The target was 50S ribosomal protein L7ae from Bacillota.

Target sequence: MNSGALWMASKVANTLGLAKRAGFVLVGSKMMDGIRTRKLSAVILATDASERTKKVVNDKCRYYEIPCYEHLSMPELSSALGFSHIAAVGITDEGFAKLAAASIEMR

Starting binder sequence: QIDEEEAREFARLMAKYASRAMFRRLRRLARRLRAGSSGSSSSEEDDEEDEDEEDFDGEYDFDDFESAFLEILRAILQ

Co-folded model of the target and the binder:
């Protein structure tokens, strides 16, 4: 197994991997709690997440005023973070959140 | 190893959007990875040594950050 998950072609994926290694990533129920408590600076939502998942995440992010970016497929998110089958990820640090947003803009 | 030009470009982007917490945590991580070749020792001290290490209350210089992030990237990705 190579360590390709630590360095991917996508700057967004690499940003997420670094954020996780630095301890600034929340997923699953912790991410949803982070939205509700406004602990997150951004959410990245997989482009191929189910429409139900997208609606739930987008509605919560809109209500709690958390920026939500739809970027990366679920396989890409899972690979970048070392999880299986995640649909969304929350970033708790403003620096990493801004870096991720800029990386989406640059491709 | 990643392409040197890609690493430099990413480090430049990181420096542009760096936060104090982002830089501190990545630097700490990189330091641990470089020192951790015999990491069976308990490093309980790293919790208490940070307050004077933060020594930069001013704005970060982007040129200094770019080089520092590049070194951090090399440490993390090796």
């Amino acid at each position: 197994m190579n360590s390709g998950a630590l360095w991917m072609a996508s700057k967004v994926a690499n940003t997420l991997g670094l954020a996780k290694r630095a301890g600034f990533v929340l997923v699953g129920s912790k991410m949803m709690d982070g939205i509700r408590t406004r602990k997150l600076s951004a959410v990245i939502l997989a482009t191929d997440a189910s429409e139900r998942t997208k609606k739930v995440v987008n509605d919560k992010c809109r209500y709690y005023e958390i920026p939500c970016y739809e970027h990366l497929s679920m396989p890409e998110l899972s690979s970048a973070l070392g999880f299986s089958h995640i649909a969304a990820v929350g970033i708790t640090d403003e620096g990493f959140a801004k870096l991720a947003a800029a990386s989406i803009e640059m491709r | 190893q990643i392409d040197e030009e890609e690493a430099r470009e990413f480090a430049r982007l990181m420096a542009k959007y760096a936060s104090r917490a982002m830089f501190r945590r990545l630097r700490r991580l990189a330091r641990r990875l470089r020192a951790g070749s015999s990491g069976s020792s308990s490093s309980e001290e790293d919790d208490e040594e940070d307050e004077d290490e933060e020594d930069f209350d001013g704005e970060y210089d982007f040129d200094d950050f770019e080089s520092a992030f590049l070194e951090i990237l090399r440490a993390i990705l090796q």

None of these binders was made or tested, and every structure and binding effect described is a computed prediction.

The first trial was F10M+L73Y. The binder's F10, in helix 1, lay against target W7, K11, N14, T15 and L18, and its L73, in helix 4, also reached L18. Applied to the starting binder, the pair was predicted to be detrimental to binding. The variant could not be placed reliably. A flexible methionine may have filled the site less well than a flat ring, though the bulkier tyrosine could also have been responsible.

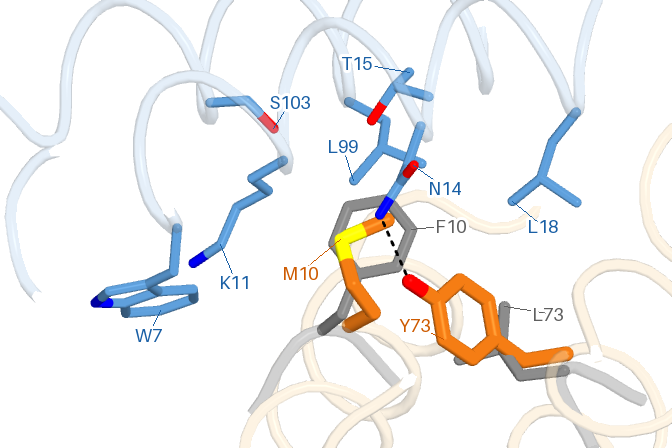
F10M+L73Y near target W7, K11, N14, T15 and L18, with old side chains gray, new ones orange and target residues blue. The close-ups each come from a single predicted structure, whose polar contacts are dashed; the discussion ignores those that don't recur across predictions.

Trial 2, F10I+M14V, again changed the starting design's F10, along with M14, which met target L18 and L99 a helical turn later. The variant showed much poorer predicted binding, and its position was uncertain. Both replacements are hydrophobic, but they are shorter and beta-branched, so they may have lacked reach or strained the helix.

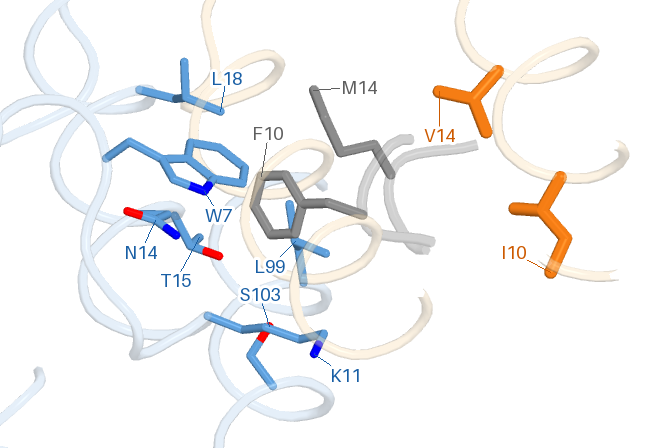
F10I+M14V laid onto the earlier pose, near target W7, K11, L18 and L99.

Trial 3 made M22Y+L26E in helix 2, where M22 rested on target G95 and F96, and L26 on F96. The computed verdict was sharply reduced binding, with no dependable pose. Burying a carboxylate against phenylalanine would be costly, and tyrosine might not have fitted so close to the target's backbone.

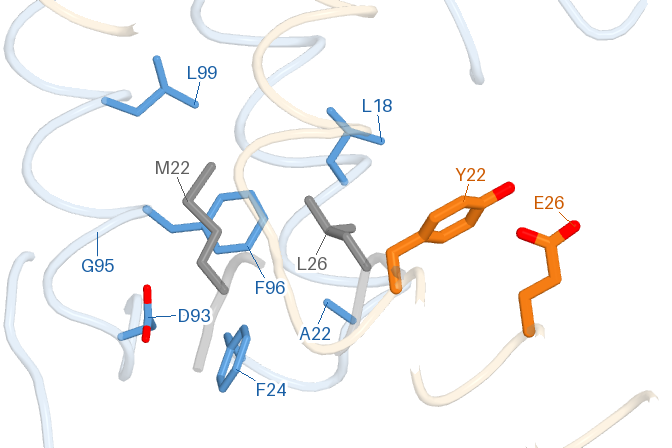
M22Y+L26E laid onto the earlier pose, near target G95 and F96.

Trial 4 was R25L+L29Y, also in helix 2. R25 touched target A22 and F24 and hydrogen-bonded to the A22 backbone, while L29 lay along target R21. Introduced into the best design so far, the pair produced a large predicted loss in binding. No binding mode emerged clearly. Leucine gave up the arginine's length and charge, and tyrosine added bulk; either could have mattered.

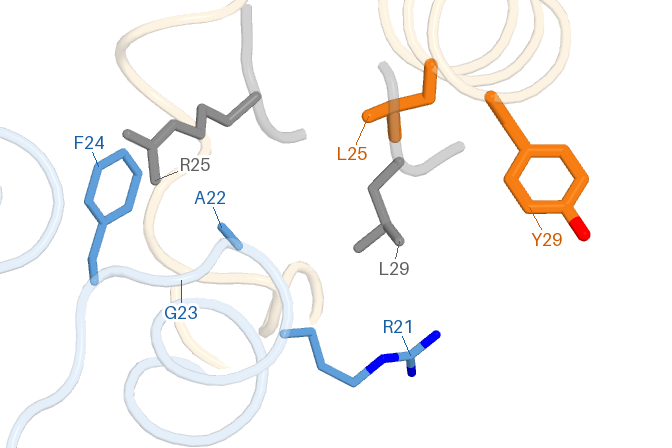
R25L+L29Y laid onto the earlier pose, near target R21, A22 and F24.

Trial 5, L13Y+I76W, replaced a helix 1 leucine touching target K11 and M106 and a helix 4 isoleucine touching target L18. After these mutations, predicted affinity was far below that of the best design so far. The complex was poorly defined, perhaps because the rings crowded spaces suited to smaller aliphatic groups.

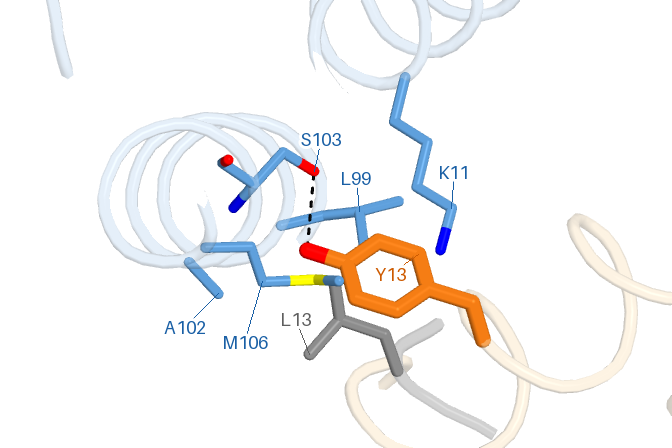
L13Y near target K11, A102 and M106.

Trial 6 combined I2V+M14F+S19N. The loop residue I2 touched target W7, M14 met target L18 and L99, and S19, in the loop after helix 1, hydrogen-bonded to target D93. For this variant, the modelled strength of binding shrank. Without a trustworthy pose, I could not distinguish a shortened contact at W7 from an awkward ring or a disturbed hydrogen bond.

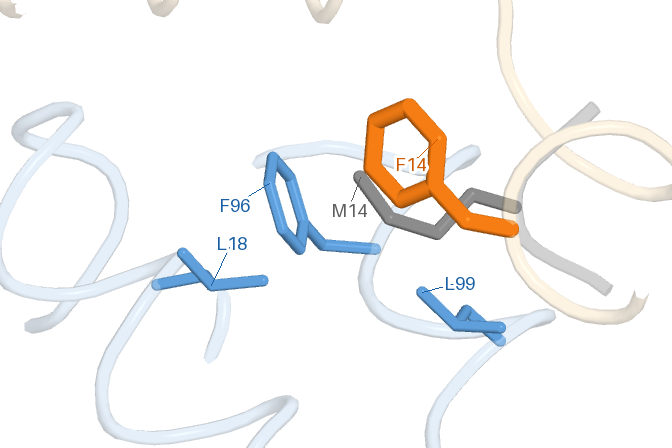
M14F near target L18, F96 and L99.

Trial 7, M22N+L29Q, put amides where the binder had touched target G95 and F96 through M22, and target R21 through L29. Applied to the same starting design, the pair was predicted to be highly detrimental. The binder found no settled position. Both mutations removed hydrophobic surface, which probably suited the F96 ring and the aliphatic stem of R21.

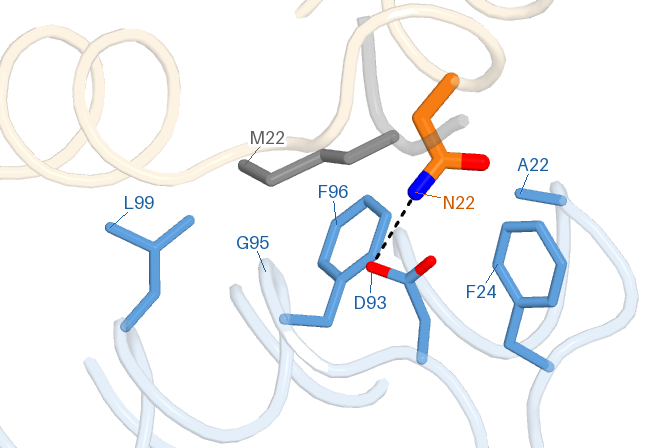
M22N near target G95, F96 and L99.

Trial 8 was F10Y+M22K, changing the ring beside target W7 and L18 and the methionine over target G95 and F96. The variant showed far poorer computed binding and could not be positioned with confidence. Each mutation preserved the rough shape but added a polar tip, which may have lost its water without finding a partner.

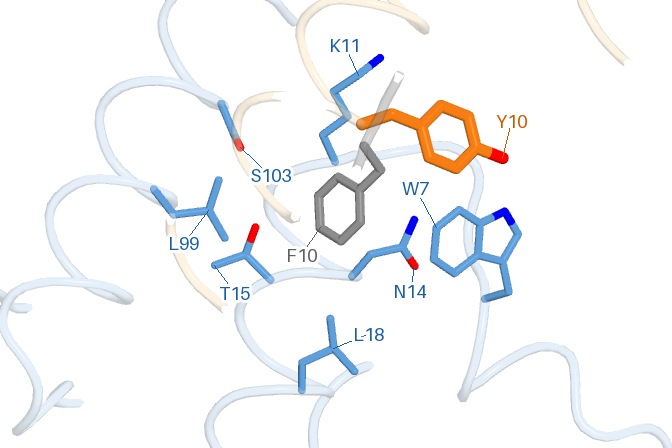
F10Y laid onto the earlier pose, near target W7, K11, N14, T15 and L18.

Trial 9 made I2Y+F10W+L26G. The binder's I2 and F10 shared target W7, with F10 extending to L18, and L26 lay on target F96. The predicted verdict was greatly reduced binding, and the pose was unreliable. Glycine removed a hydrophobic side chain and tends to loosen helices, while either larger ring might have been hard to accommodate.

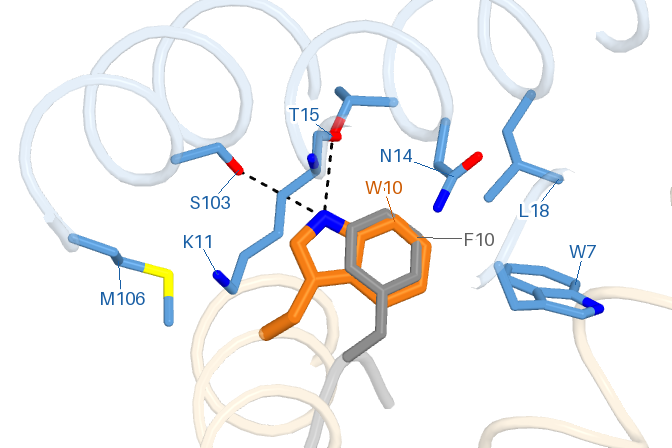
F10W near target W7, K11, N14, T15 and L18.

Trial 10 was Y60T+L77Y. Y60 sat in a loop without steady target contact, and L77, in helix 4, touched target W7. Introduced into the best design so far, still the starting one, the pair produced a predicted gain in binding and was carried forward. Y77 spread across target A5, L6, W7 and L18. Elsewhere, binder F10 reached target L99, and binder L26 gained a contact with target L18 while L73 lost its own. T60 stayed off the interface, so broader hydrophobic coverage by the new ring was the likelier explanation, although it was not tested alone.

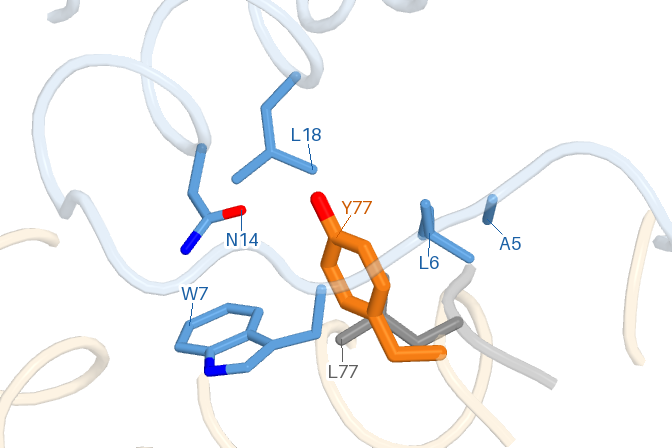
L77Y near target A5, L6, W7 and L18.

Trial 11 added A21P+R25K+F56Y. In helix 2, the binder's A21 touched target F24, and R25 met target A22 and F24 and hydrogen-bonded to the A22 backbone; F56, in helix 3, had no lasting target contact. After these mutations, the binder showed a gain in predicted affinity, and all were kept. P21 still touched F24, K25 held A22 and F24 without the hydrogen bond, and Y56 made no steady contact. The contacts did not explain the gain, though proline may have steadied the start of helix 2.

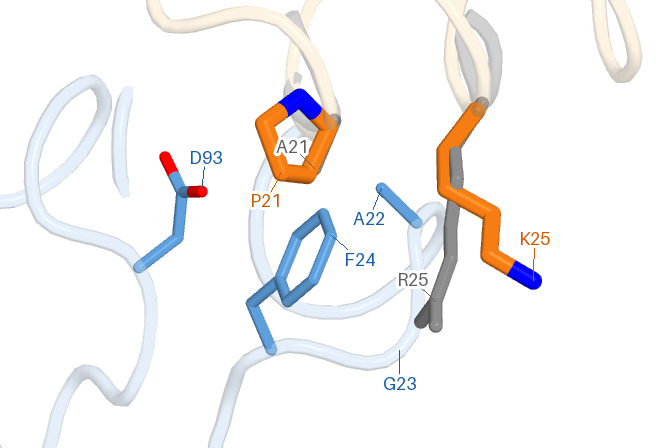
R25K and A21P near target A22 and F24.

Trial 12 was E6V+M14Y+I76D. In the updated binder, E6 of helix 1 hydrogen-bonded to target W7, and M14 and I76 both touched target L18. For this variant, predicted binding strength fell steeply, and no convincing pose remained. Valine could not make that side-chain hydrogen bond, and a phenol and a carboxylate were plausibly poor neighbours for leucine.

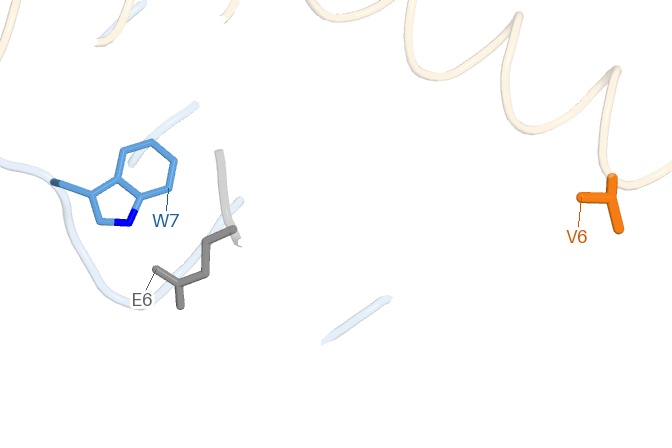
E6V laid onto the earlier pose, near target W7.

Trial 13, F10H+L29F, changed the binder's contact with the target surface from W7 to L18, and its contact with target R21. Applied to the best design so far, the pair was predicted to be strongly detrimental. The placement was again uncertain. Histidine is smaller and more polar than phenylalanine and may have served that site poorly, but the added ring at 29 could have contributed.

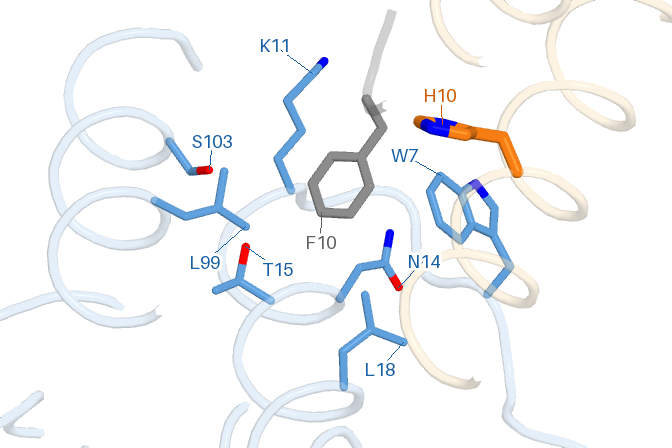
F10H laid onto the earlier pose, near target W7, K11, N14, T15 and L18.

Trial 14 made A7L+E9D in helix 1. The binder's A7 had no steady target contact, whereas E9 lay against target K11 and formed a salt bridge with it. The variant showed better predicted binding and became the best design so far. L7 now reached target W7, while the shorter D9 lost hold of K11. New hydrophobic contact with the indole probably outweighed the salt bridge, which may have been worth little if exposed to water.

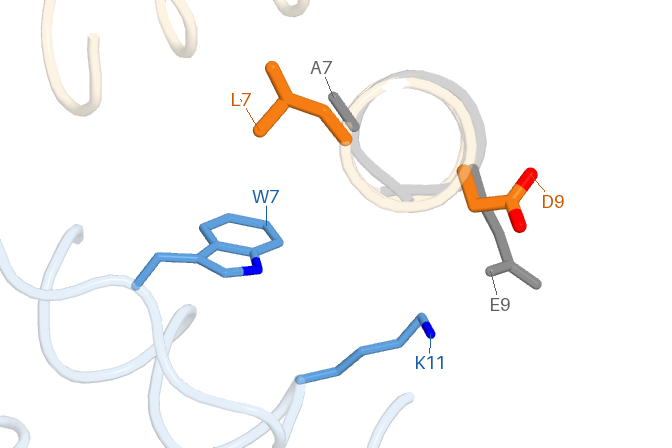
E9D and A7L near target W7 and K11.

Trial 15 was F10Q+L33E+Y77L. F10 occupied its site between target W7 and L18, L33 in helix 2 grazed target R21, and Y77 covered target A5, L6, W7 and L18. The computed verdict was reduced binding. Q10 only brushed target K11, T15 and L99, and L77 had no steady contact. E33 formed a salt bridge with R21 and binder L29 gained target A22, but these apparently could not make up for the loss of both aromatic rings.

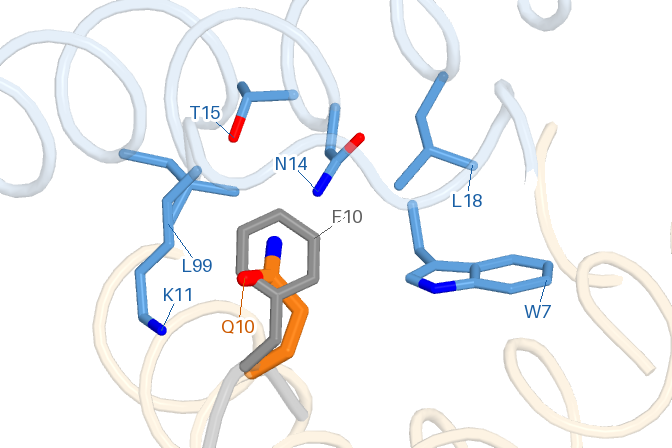
F10Q near target W7, K11, T15, L18 and L99.

Trial 16, D50E+I76L, changed a helix 3 aspartate with no steady target contact and the isoleucine against target L18. Introduced into the best design so far, the pair produced essentially no net change in predicted binding and was not kept. E50 stayed off the target, L76 touched target R21 instead of L18, and binder L13 lost target K11. Leucine seemed to trade one modest contact for another.

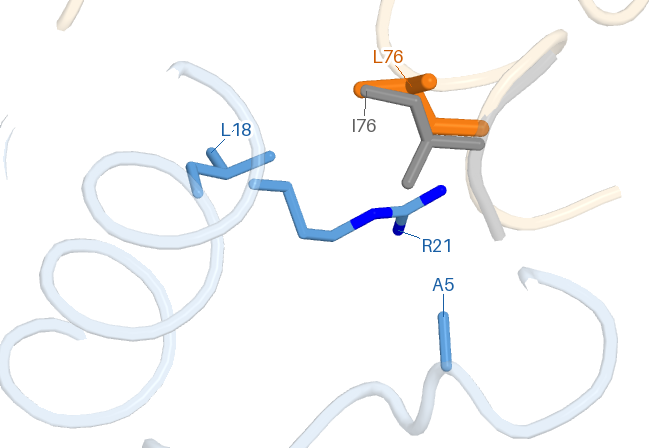
I76L near target A5, L18 and R21.

Trial 17 was E6D+M14Q, at the binder's hydrogen bond to target W7 and its methionine against target L18. After these mutations, predicted affinity fell far short of the best design so far, and the binder could not be docked with any certainty. Aspartate may have been too short to reach W7, and glutamine, though about as long as methionine, brought a polar amide to a hydrophobic contact.

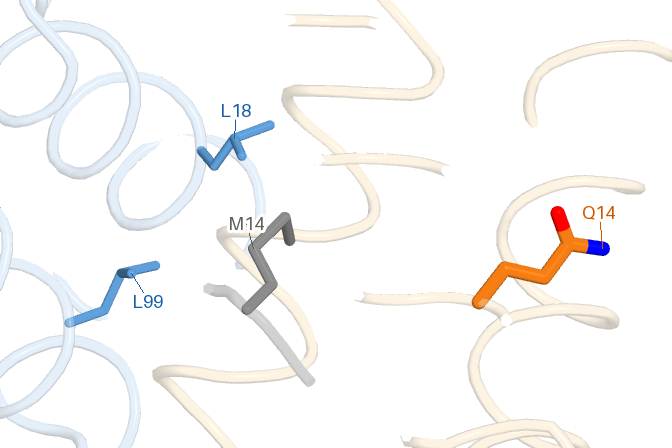
M14Q laid onto the earlier pose, near target L18 and L99.

Trial 18 combined L7M+Y17H+D57R. L7 touched target W7, Y17 in helix 1 lay on target K98, L99 and A102, and D57 in helix 3 had no regular target contact. For this variant, the modelled strength of binding persisted at about the same level, and the mutations were not adopted. M7 and H17 kept their predecessors' partners, R57 remained off the interface, and binder L13 lost target K11. A similar hydrophobe and another flat ring appeared to do much the same jobs.

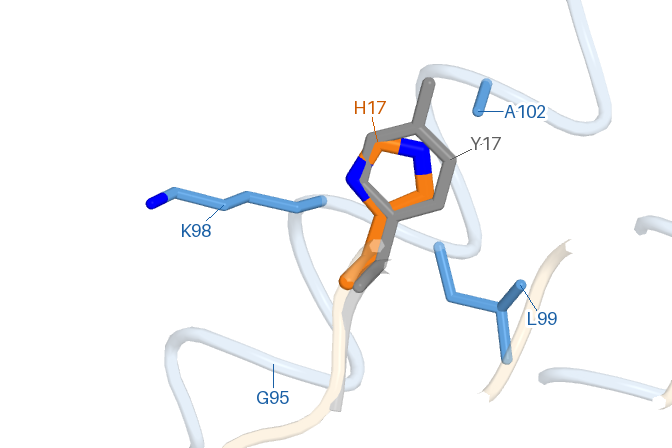
Y17H near target K98, L99 and A102.

Trial 19 was L7I+L29F, replacing the leucines against target W7 and R21. Applied to the best design so far, the pair was predicted to be detrimental to binding. I7 and F29 retained those partners, and binder L13 lost target K11, but that loss had also accompanied neutral outcomes. The contacts therefore offered little explanation; beta-branching in helix 1 or a poorer fit of the ring were both possible.

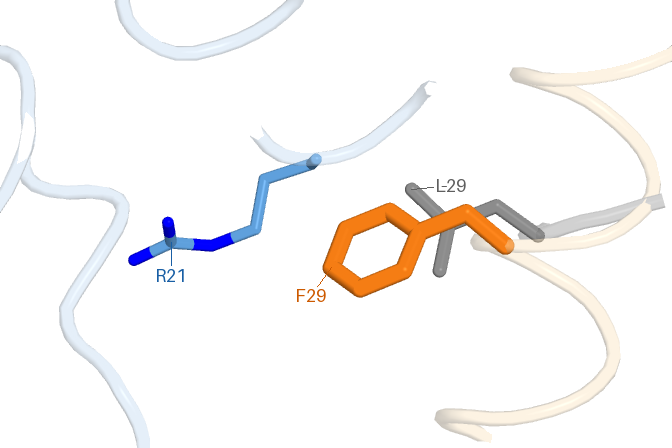
L29F near target R21.

The best design overall came from trial 14 and carried A7L+E9D+A21P+R25K+F56Y+Y60T+L77Y. It was predicted to bind far better than the starting design, with a confidently modelled interface.

Final binder sequence: QIDEEELRDFARLMAKYASRPMFRKLRRLARRLRAGSSGSSSSEEDDEEDEDEEDYDGETDFDDFESAFLEILRAIYQ

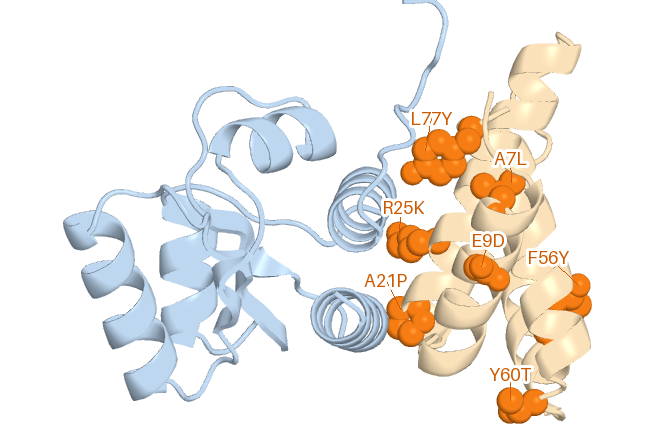
The whole final complex, with the target pale blue, the binder pale orange and side chains that differ from the start as orange spheres.

The predictions favored broad hydrophobic coverage of target W7 and L18, with phenylalanine at binder position 10, tyrosine at 77, leucine or methionine at 7, methionine at 14 and isoleucine or leucine at 76. Along the rest of the interface, they favored keeping binder L13 against target K11 and M106, a ring at 17 over target K98, L99 and A102, binder M22 and L26 on target F96, P21 and K25 at target F24, and L29 along target R21. The binder's hydrogen bonds from E6 to target W7 and from S19 to target D93 also remained, whereas the salt bridge to target K11 and the hydrogen bond to the target's A22 backbone appeared dispensable.

What the predictions disfavored was polar or charged groups at the hydrophobic contacts, and extra bulk where an aliphatic residue already fitted. Every variant that replaced binder F10, M14, M22, L26 or L29 fared worse. Since mutations always came in groups, these preferences remained inferences, but together they pointed to preserving the existing hydrophobic contacts and extending them around the target's W7.